# A nanobody against a Bacillota methyltransferase domain protein

The target is a methyltransferase domain-containing protein from Bacillota.

Target sequence: MSEHDLTKLAGTFDRVARYFDIVRPLFIGPYRRAAEYALDRLVTSNSSPSIMDIGTGTGTLAGAFAAQGAKVTGVDISRGMLEQARKKHGHRVHFIQAPAHAPGRFGDDSFDMVSAAFALHEMPTDYRARVLGEMKRLAGQKVLIIDYIPNPNPVITLVEHVEKSYYRQFLAEIDDQLKQLFNNYEKKKLNHFMGLYLCDTGVRR

Starting nanobody: EVQLVESGGGLVQAGESLRLSCAASGSTFSISGYGWYRQPPGKQREGVAAITRRDKITYAESVKGRFAISKANAKNTVYLQMNSLRPEDTAVYYCKVGVTSDSYWGQGTQVTVSS

The two are predicted to dock like this:
């Protein structure tokens, strides 16, 4: 499966959810809280810490960062998602069309933080590891991941099965992948089905 | 937890220099970065200077060329050398230390620059 095909599958779920607006309230609050939490843990010399949001979709998390004063670059492979993202957030977020593993010509530590929300569970193991490695390279201080946590809700399992995502593989593997890449990270529950991982990009373990 | 001890503030005249220090102590921890912030009278706290574990240094535009941040890793200490001070630099200065999954603020030290 090409990297374009993987991103297209992820974009399909996000597009459907945003199109109906019914599920949007489940994400806006947790994203705002996660952005606030992660930003408070940065050390920075200015009022506009720099953030890259990988797999930004229509820009909901990127917008939450920007609303709190961050300088945000959102990256997605889907042109259709980015067109919607620019309509909603283009006045305050810079959007780039690029694959998650190669989000542009940026040097090490170019951003204070790099984030991904509900993107990593769509990726097979080897590709996810590659994307996590690039996120670590680009982030000077923190990597923020917002995604599924283990939960008893069978509706989520069915939805992700229908979307042919790597949801169960993600849940089984993410802790080990993060332990291999990051010296330390924190896990925090945001609600009954989503959580955050806040990873320190310091020296390797 | 981590304790932060700030020092070096005080009253000086415009054009003079001050050096702030902030020492982090406590349980074993790994520092991801240091920052200096300030809160001018009646204004919101703003970032002044930061240095990451990988030695990336950044400054607020208003202090570039006058202030210098440095660190002593063996002492878990960050410094702010403030030269050519101006009355508008008057503020409470705070250090912030990023560790693993958390961050800690100092209590603040007053810097007052008179005309």

All structures and outcomes here are a prediction model's reading of the interface, not laboratory measurements. Numbering is sequential along each chain and follows no antibody scheme.

The nanobody's CDR3 lies across a target helix end (D40, R41) and the neighboring strands (K142, N184, E186). CDR2 meets the target loops carrying D109, Q141 and T201. Between them, the target's L42–S45 loop hydrogen-bonds to the nanobody's Y37, T58, Y59 and K96. This design is the first lead.

## CDR1 and the CDR2 tip

Together, S32→W in CDR1 and R54→Y in CDR2 make predicted binding far weaker. S32 grazes the target's K142 and D200, while R54 forms a salt bridge with its D109. The mutant has no reliable placement. Added bulk or lost charge could be responsible, and the two mutations cannot be separated.

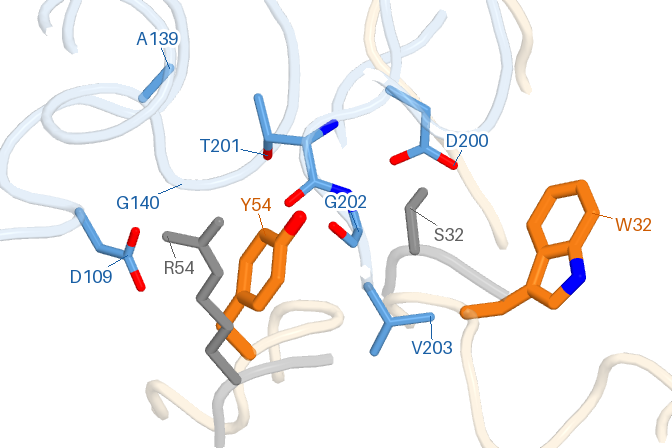
S32→W and R54→Y overlaid on the earlier pose near target D109, D200 and T201, with old side chains gray, new ones orange and target residues blue. Dashes in these pictures mark polar contacts in a single prediction; only those that persist from model to model count as bonds in the text.

The predicted affinity conferred by R54→K exceeds that of the current lead. Lysine keeps the salt bridge to target D109 and the hydrogen bond to the T201 backbone. It also rests against T201 and bonds to the A139 backbone, so its slimmer tip may fit better among these loops. K54 is carried forward.

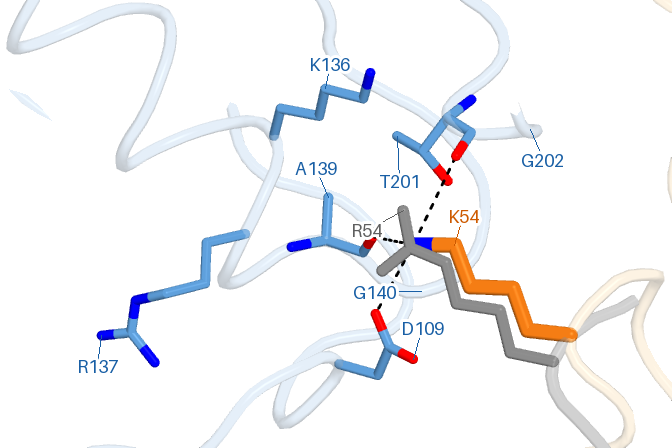
R54→K among target D109, A139 and T201.

## CDR3 and the helix end

Against the current lead, D102→G in CDR3 likely wins on binding. The contacts do not explain why: the salt bridge to target R41 disappears, as does the backbone bond from the nanobody's T100 to target K142. Glycine may let the loop bend more comfortably. G102 joins the lead.

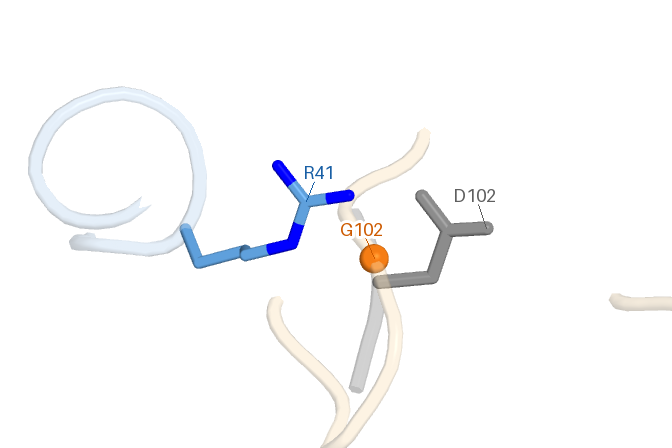
D102→G beside target R41.

With S30→I in CDR1 and V99→A in CDR3, predicted engagement with the target fades. I30 gains contact with target R204, but A99 only skims K142 and D200 and lacks the backbone bond that V99 makes to K142. That loss may outweigh the gain, though neither mutation is tested alone.

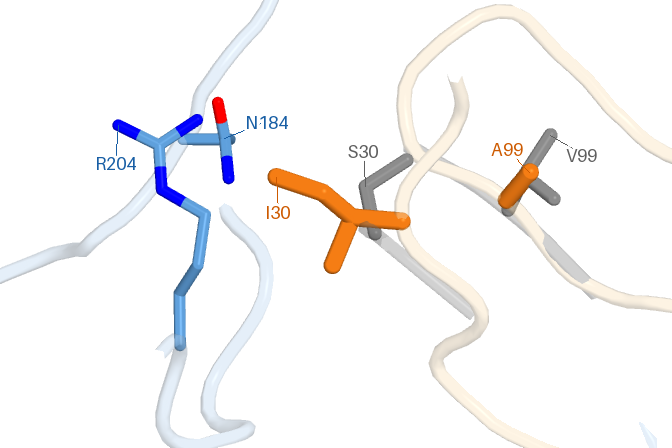
S30→I and V99→A with target N184 and R204.

In a word, the prediction for K96→Y in CDR3 is worse, and by a wide margin. K96 donates hydrogen bonds to the backbone of target D40 and L42 and lies along V43. An amine suits the exposed carbonyls at a helix end. A rigid aromatic ring probably cannot stand in for it, and the model finds no convincing complex.

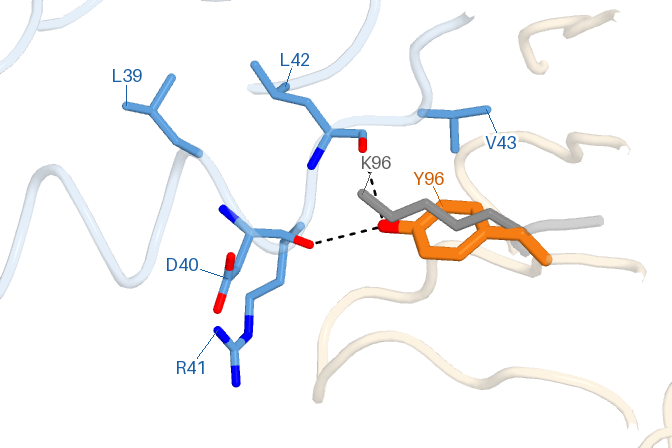
K96→Y at target D40, L42 and V43.

## Along the L42–S45 loop and R41

The likely effect of Y59→N in CDR2 is that binding gets weaker. The backbone of Y59 hydrogen-bonds to target S45, which N59 only brushes. Since this is a main-chain bond, the ring may help indirectly by positioning the strand.

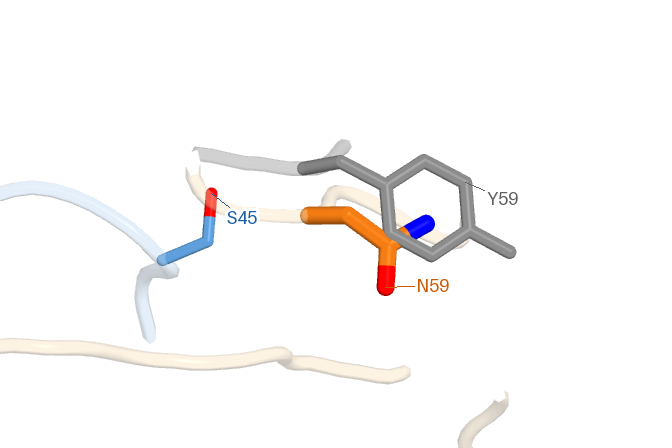
Y59→N next to target S45.

S101→T in CDR3 makes predicted binding weaker. Threonine leans on target E186 but gives up serine's backbone bond to R41. Branching so close to the main chain may push the loop out of position.

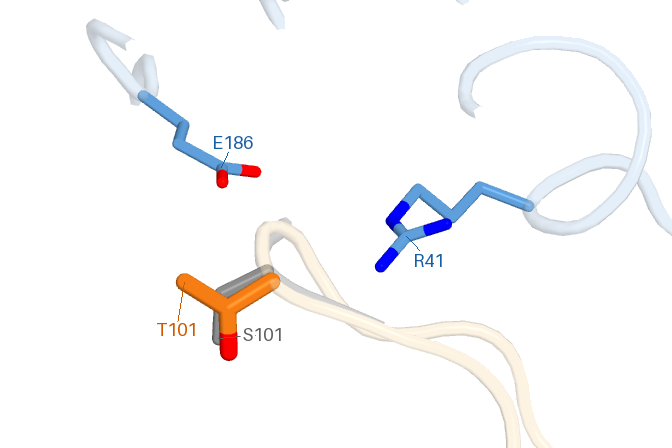
S101→T with target R41 and E186.

The predicted affinity conferred by A50→V with K56→Y, both in CDR2, trails far behind that of the current lead. A50 nestles against target V43 and T44, and K56 bonds to the D109 backbone. The mutant cannot be placed with confidence. Crowding at the loop, loss of the lysine's bond, or both could account for this.

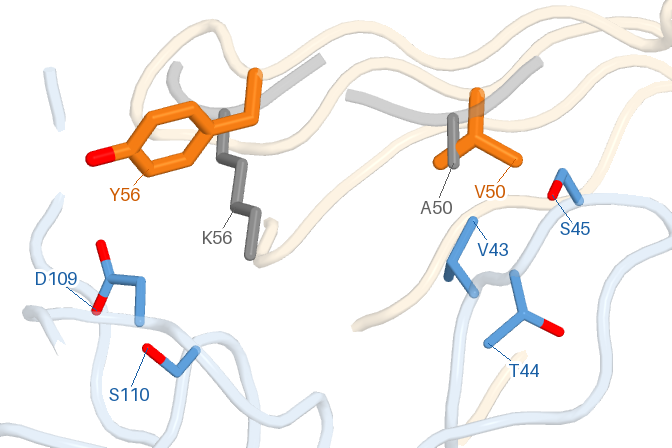
A50→V and K56→Y near target V43, T44 and D109.

Against the current lead, G102→E in CDR3 likely loses on binding. Glutamate forms no salt bridge with target R41. The nanobody's K54 and S101 gain some packing, but its A50 leaves target V43 and its S103 loses a bond to D40. Both acids tried here fare worse than glycine, suggesting that flexibility matters more than charge.

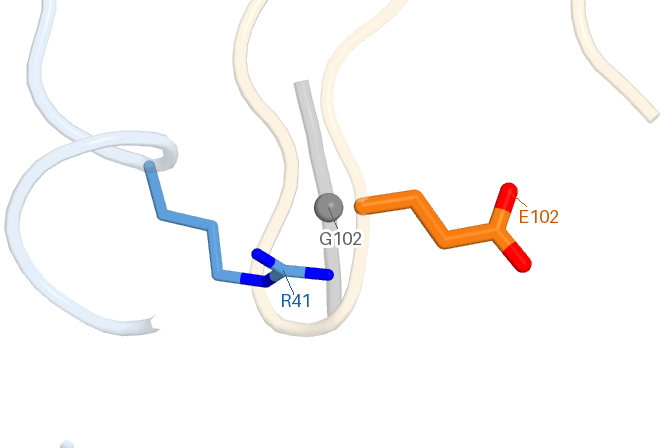
G102→E beside target R41.

## CDR1 and the strand face

With S32→R and Y34→V in CDR1, predicted engagement fades sharply, and no dependable pose remains. Both original residues make only glancing contacts, S32 with target K142 and D200, and Y34 with V43. Arginine could crowd or repel K142, while valine could remove support for the nanobody's own loops.

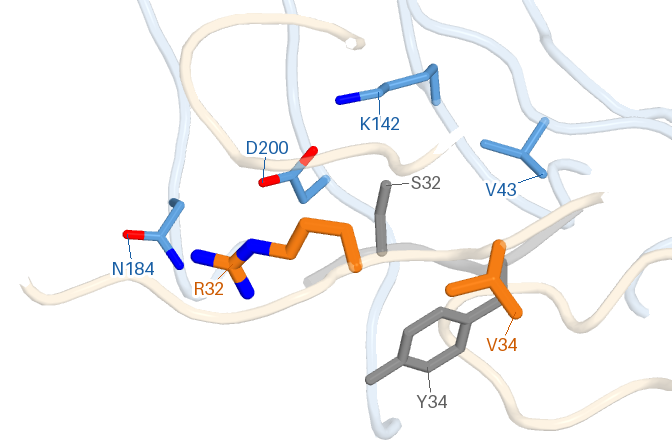
S32→R and Y34→V near target V43, K142 and D200.

The short verdict on S32→D in CDR1 with A50→E in CDR2 is a far worse prediction. The model again fails to settle on a complex. Aspartate might pair with target K142 but would also be near the acidic D200, and glutamate puts a charge where alanine meets V43 and T44. Either could be costly.

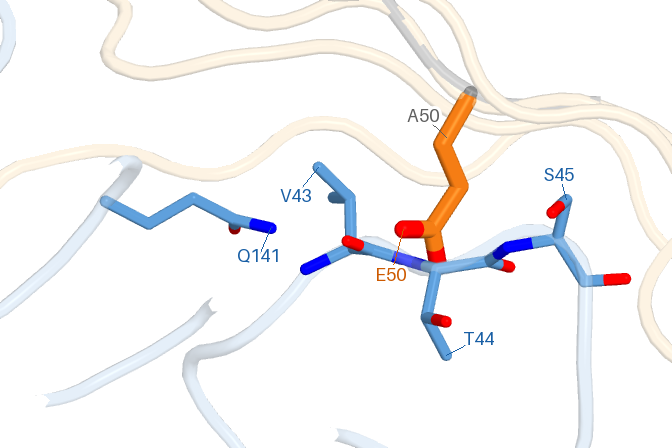
A50→E overlaid on the earlier pose near target V43, T44 and Q141.

The likely effect of T100→L in CDR3 is that binding gets stronger. Threonine touches target N184 and Y185. Leucine keeps these, extends to K142, L198, C199 and D200, and makes a backbone bond to R41. A longer nonpolar side chain appears to fill this patch of strands better. The nanobody's S32 also gains a hydrogen bond to target K142. L100 is kept.

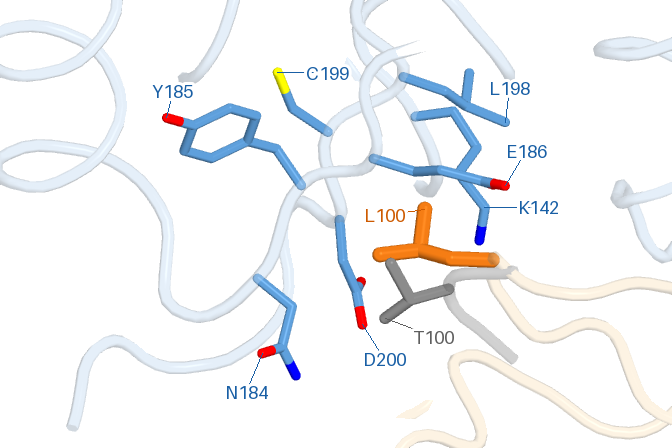
T100→L against target K142, N184, Y185 and L198.

S32→I in CDR1 makes predicted binding far weaker. Isoleucine cannot supply serine's hydroxyl bond to target K142, and the mutant has no trustworthy placement. Here the position is tested alone, and the result suggests that its charged surroundings suit a small polar residue.

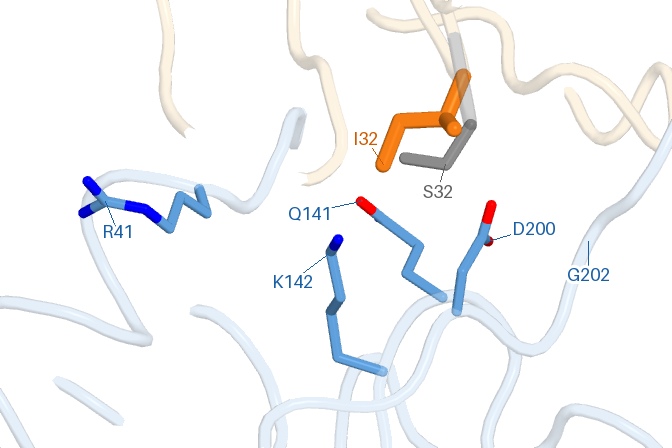
S32→I near target K142 and D200.

The predicted affinity conferred by S32→G in CDR1 with S103→R in CDR3 falls well short of the current lead's. G32 loses the bond to target K142. R103 trades serine's hydrogen bonds to target D40 for a salt bridge, but brings its positive charge close to R41. The backbone bond from the nanobody's S101 to R41 also goes. Either mutation may contribute.

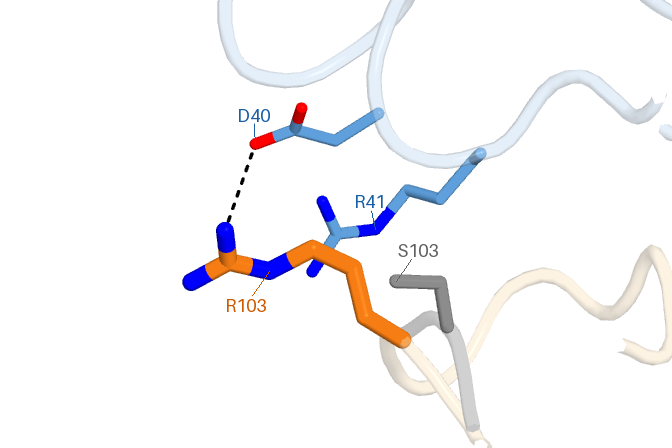
S103→R with target D40 and R41.

## CDR2 and the G140 and T201 loops

Against the current lead, R53→I in CDR2 with V99→T in CDR3 likely wins on binding. Position 53 still rests on target G202, position 99 still skims R41, and the nanobody's K54 gains contact with G202. These small differences do little to explain the gain or assign it to either mutation. Both are carried forward.

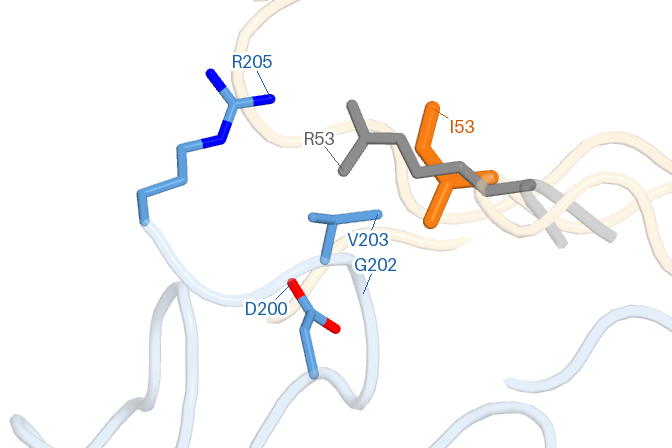
R53→I near target D200, G202 and V203.

With K54→H in CDR2 and S103→G in CDR3, predicted engagement intensifies. Histidine exchanges the salt bridge to target D109 for a hydrogen bond, keeps a bond to T201, and fits against both residues and G140. G103 holds target D40 through its backbone. The nanobody's Y59 loses its bond to S45, and L100 its contact with E186. A compact polar ring or a freer CDR3 may compensate, and both mutations enter the lead.

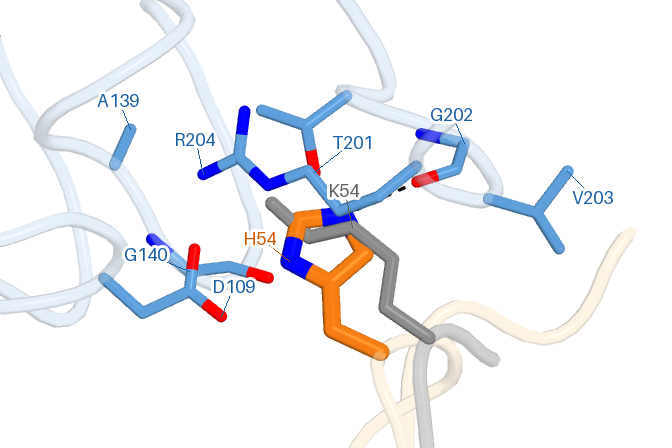
K54→H among target D109, G140 and T201.

In a word, the prediction for T52→P in CDR2 is worse. Proline keeps threonine's contact with target Q141, but the bond from the nanobody's S32 to target K142 disappears. The ring may constrain CDR2 unfavorably.

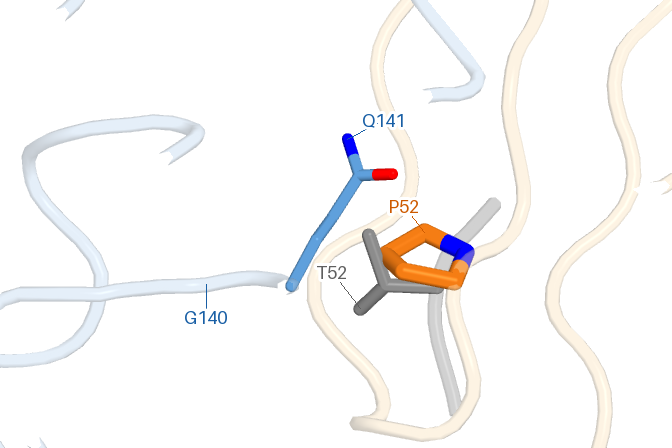
T52→P beside target G140 and Q141.

The likely effect of I53→V in CDR2 is that binding gets neither stronger nor weaker. Valine sits against target G202, which isoleucine now only grazes. The nanobody's S32 again loses its bond to K142, so that bond alone may not be decisive. I53 stays.

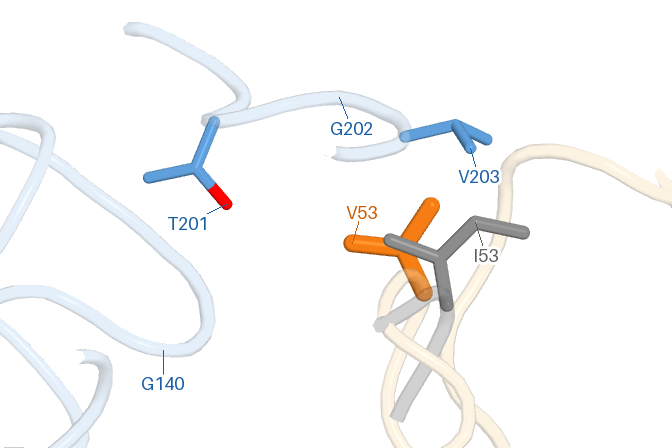
I53→V near target T201, G202 and V203.

## What the target wants

The best design carries R53→I, R54→H, V99→T, T100→L, D102→G and S103→G. Its predicted binding is far better than that of the starting nanobody, and its interface is modelled with confidence.

Final nanobody: EVQLVESGGGLVQAGESLRLSCAASGSTFSISGYGWYRQPPGKQREGVAAITIHDKITYAESVKGRFAISKANAKNTVYLQMNSLRPEDTAVYYCKVGTLSGGYWGQGTQVTVSS

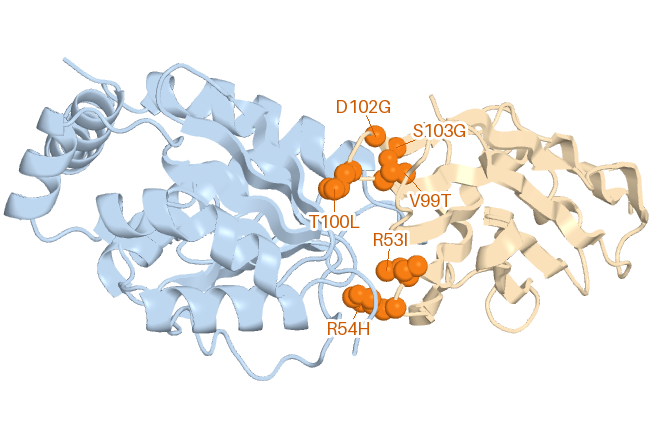
The final complex, with the target pale blue, the nanobody pale orange and side chains that differ from the start as orange spheres.

In CDR3, the predictions favor lysine at 96 for the target's D40 and L42 backbone, and leucine at 100 for the strand patch around Y185 and L198. They favor serine at 101 and glycine at 102 near target R41, and accept glycine at 103.

In CDR2, they favor a hydrogen-bond donor at 54 that fits between target D109 and T201, such as lysine or histidine. Isoleucine and valine serve about equally at 53. The best design retains Y37, A50, K56 and T58 along the target's V43–S45 stretch and D109, and S32 facing its K142.

The predictions argue against Y96, T101, P52, N59 and acids at 102. Every mutant that replaces S32 or enlarges A50 fares far worse, although only S32→I is tested alone. Overall, they favor close fit and backbone hydrogen bonds over additional salt bridges.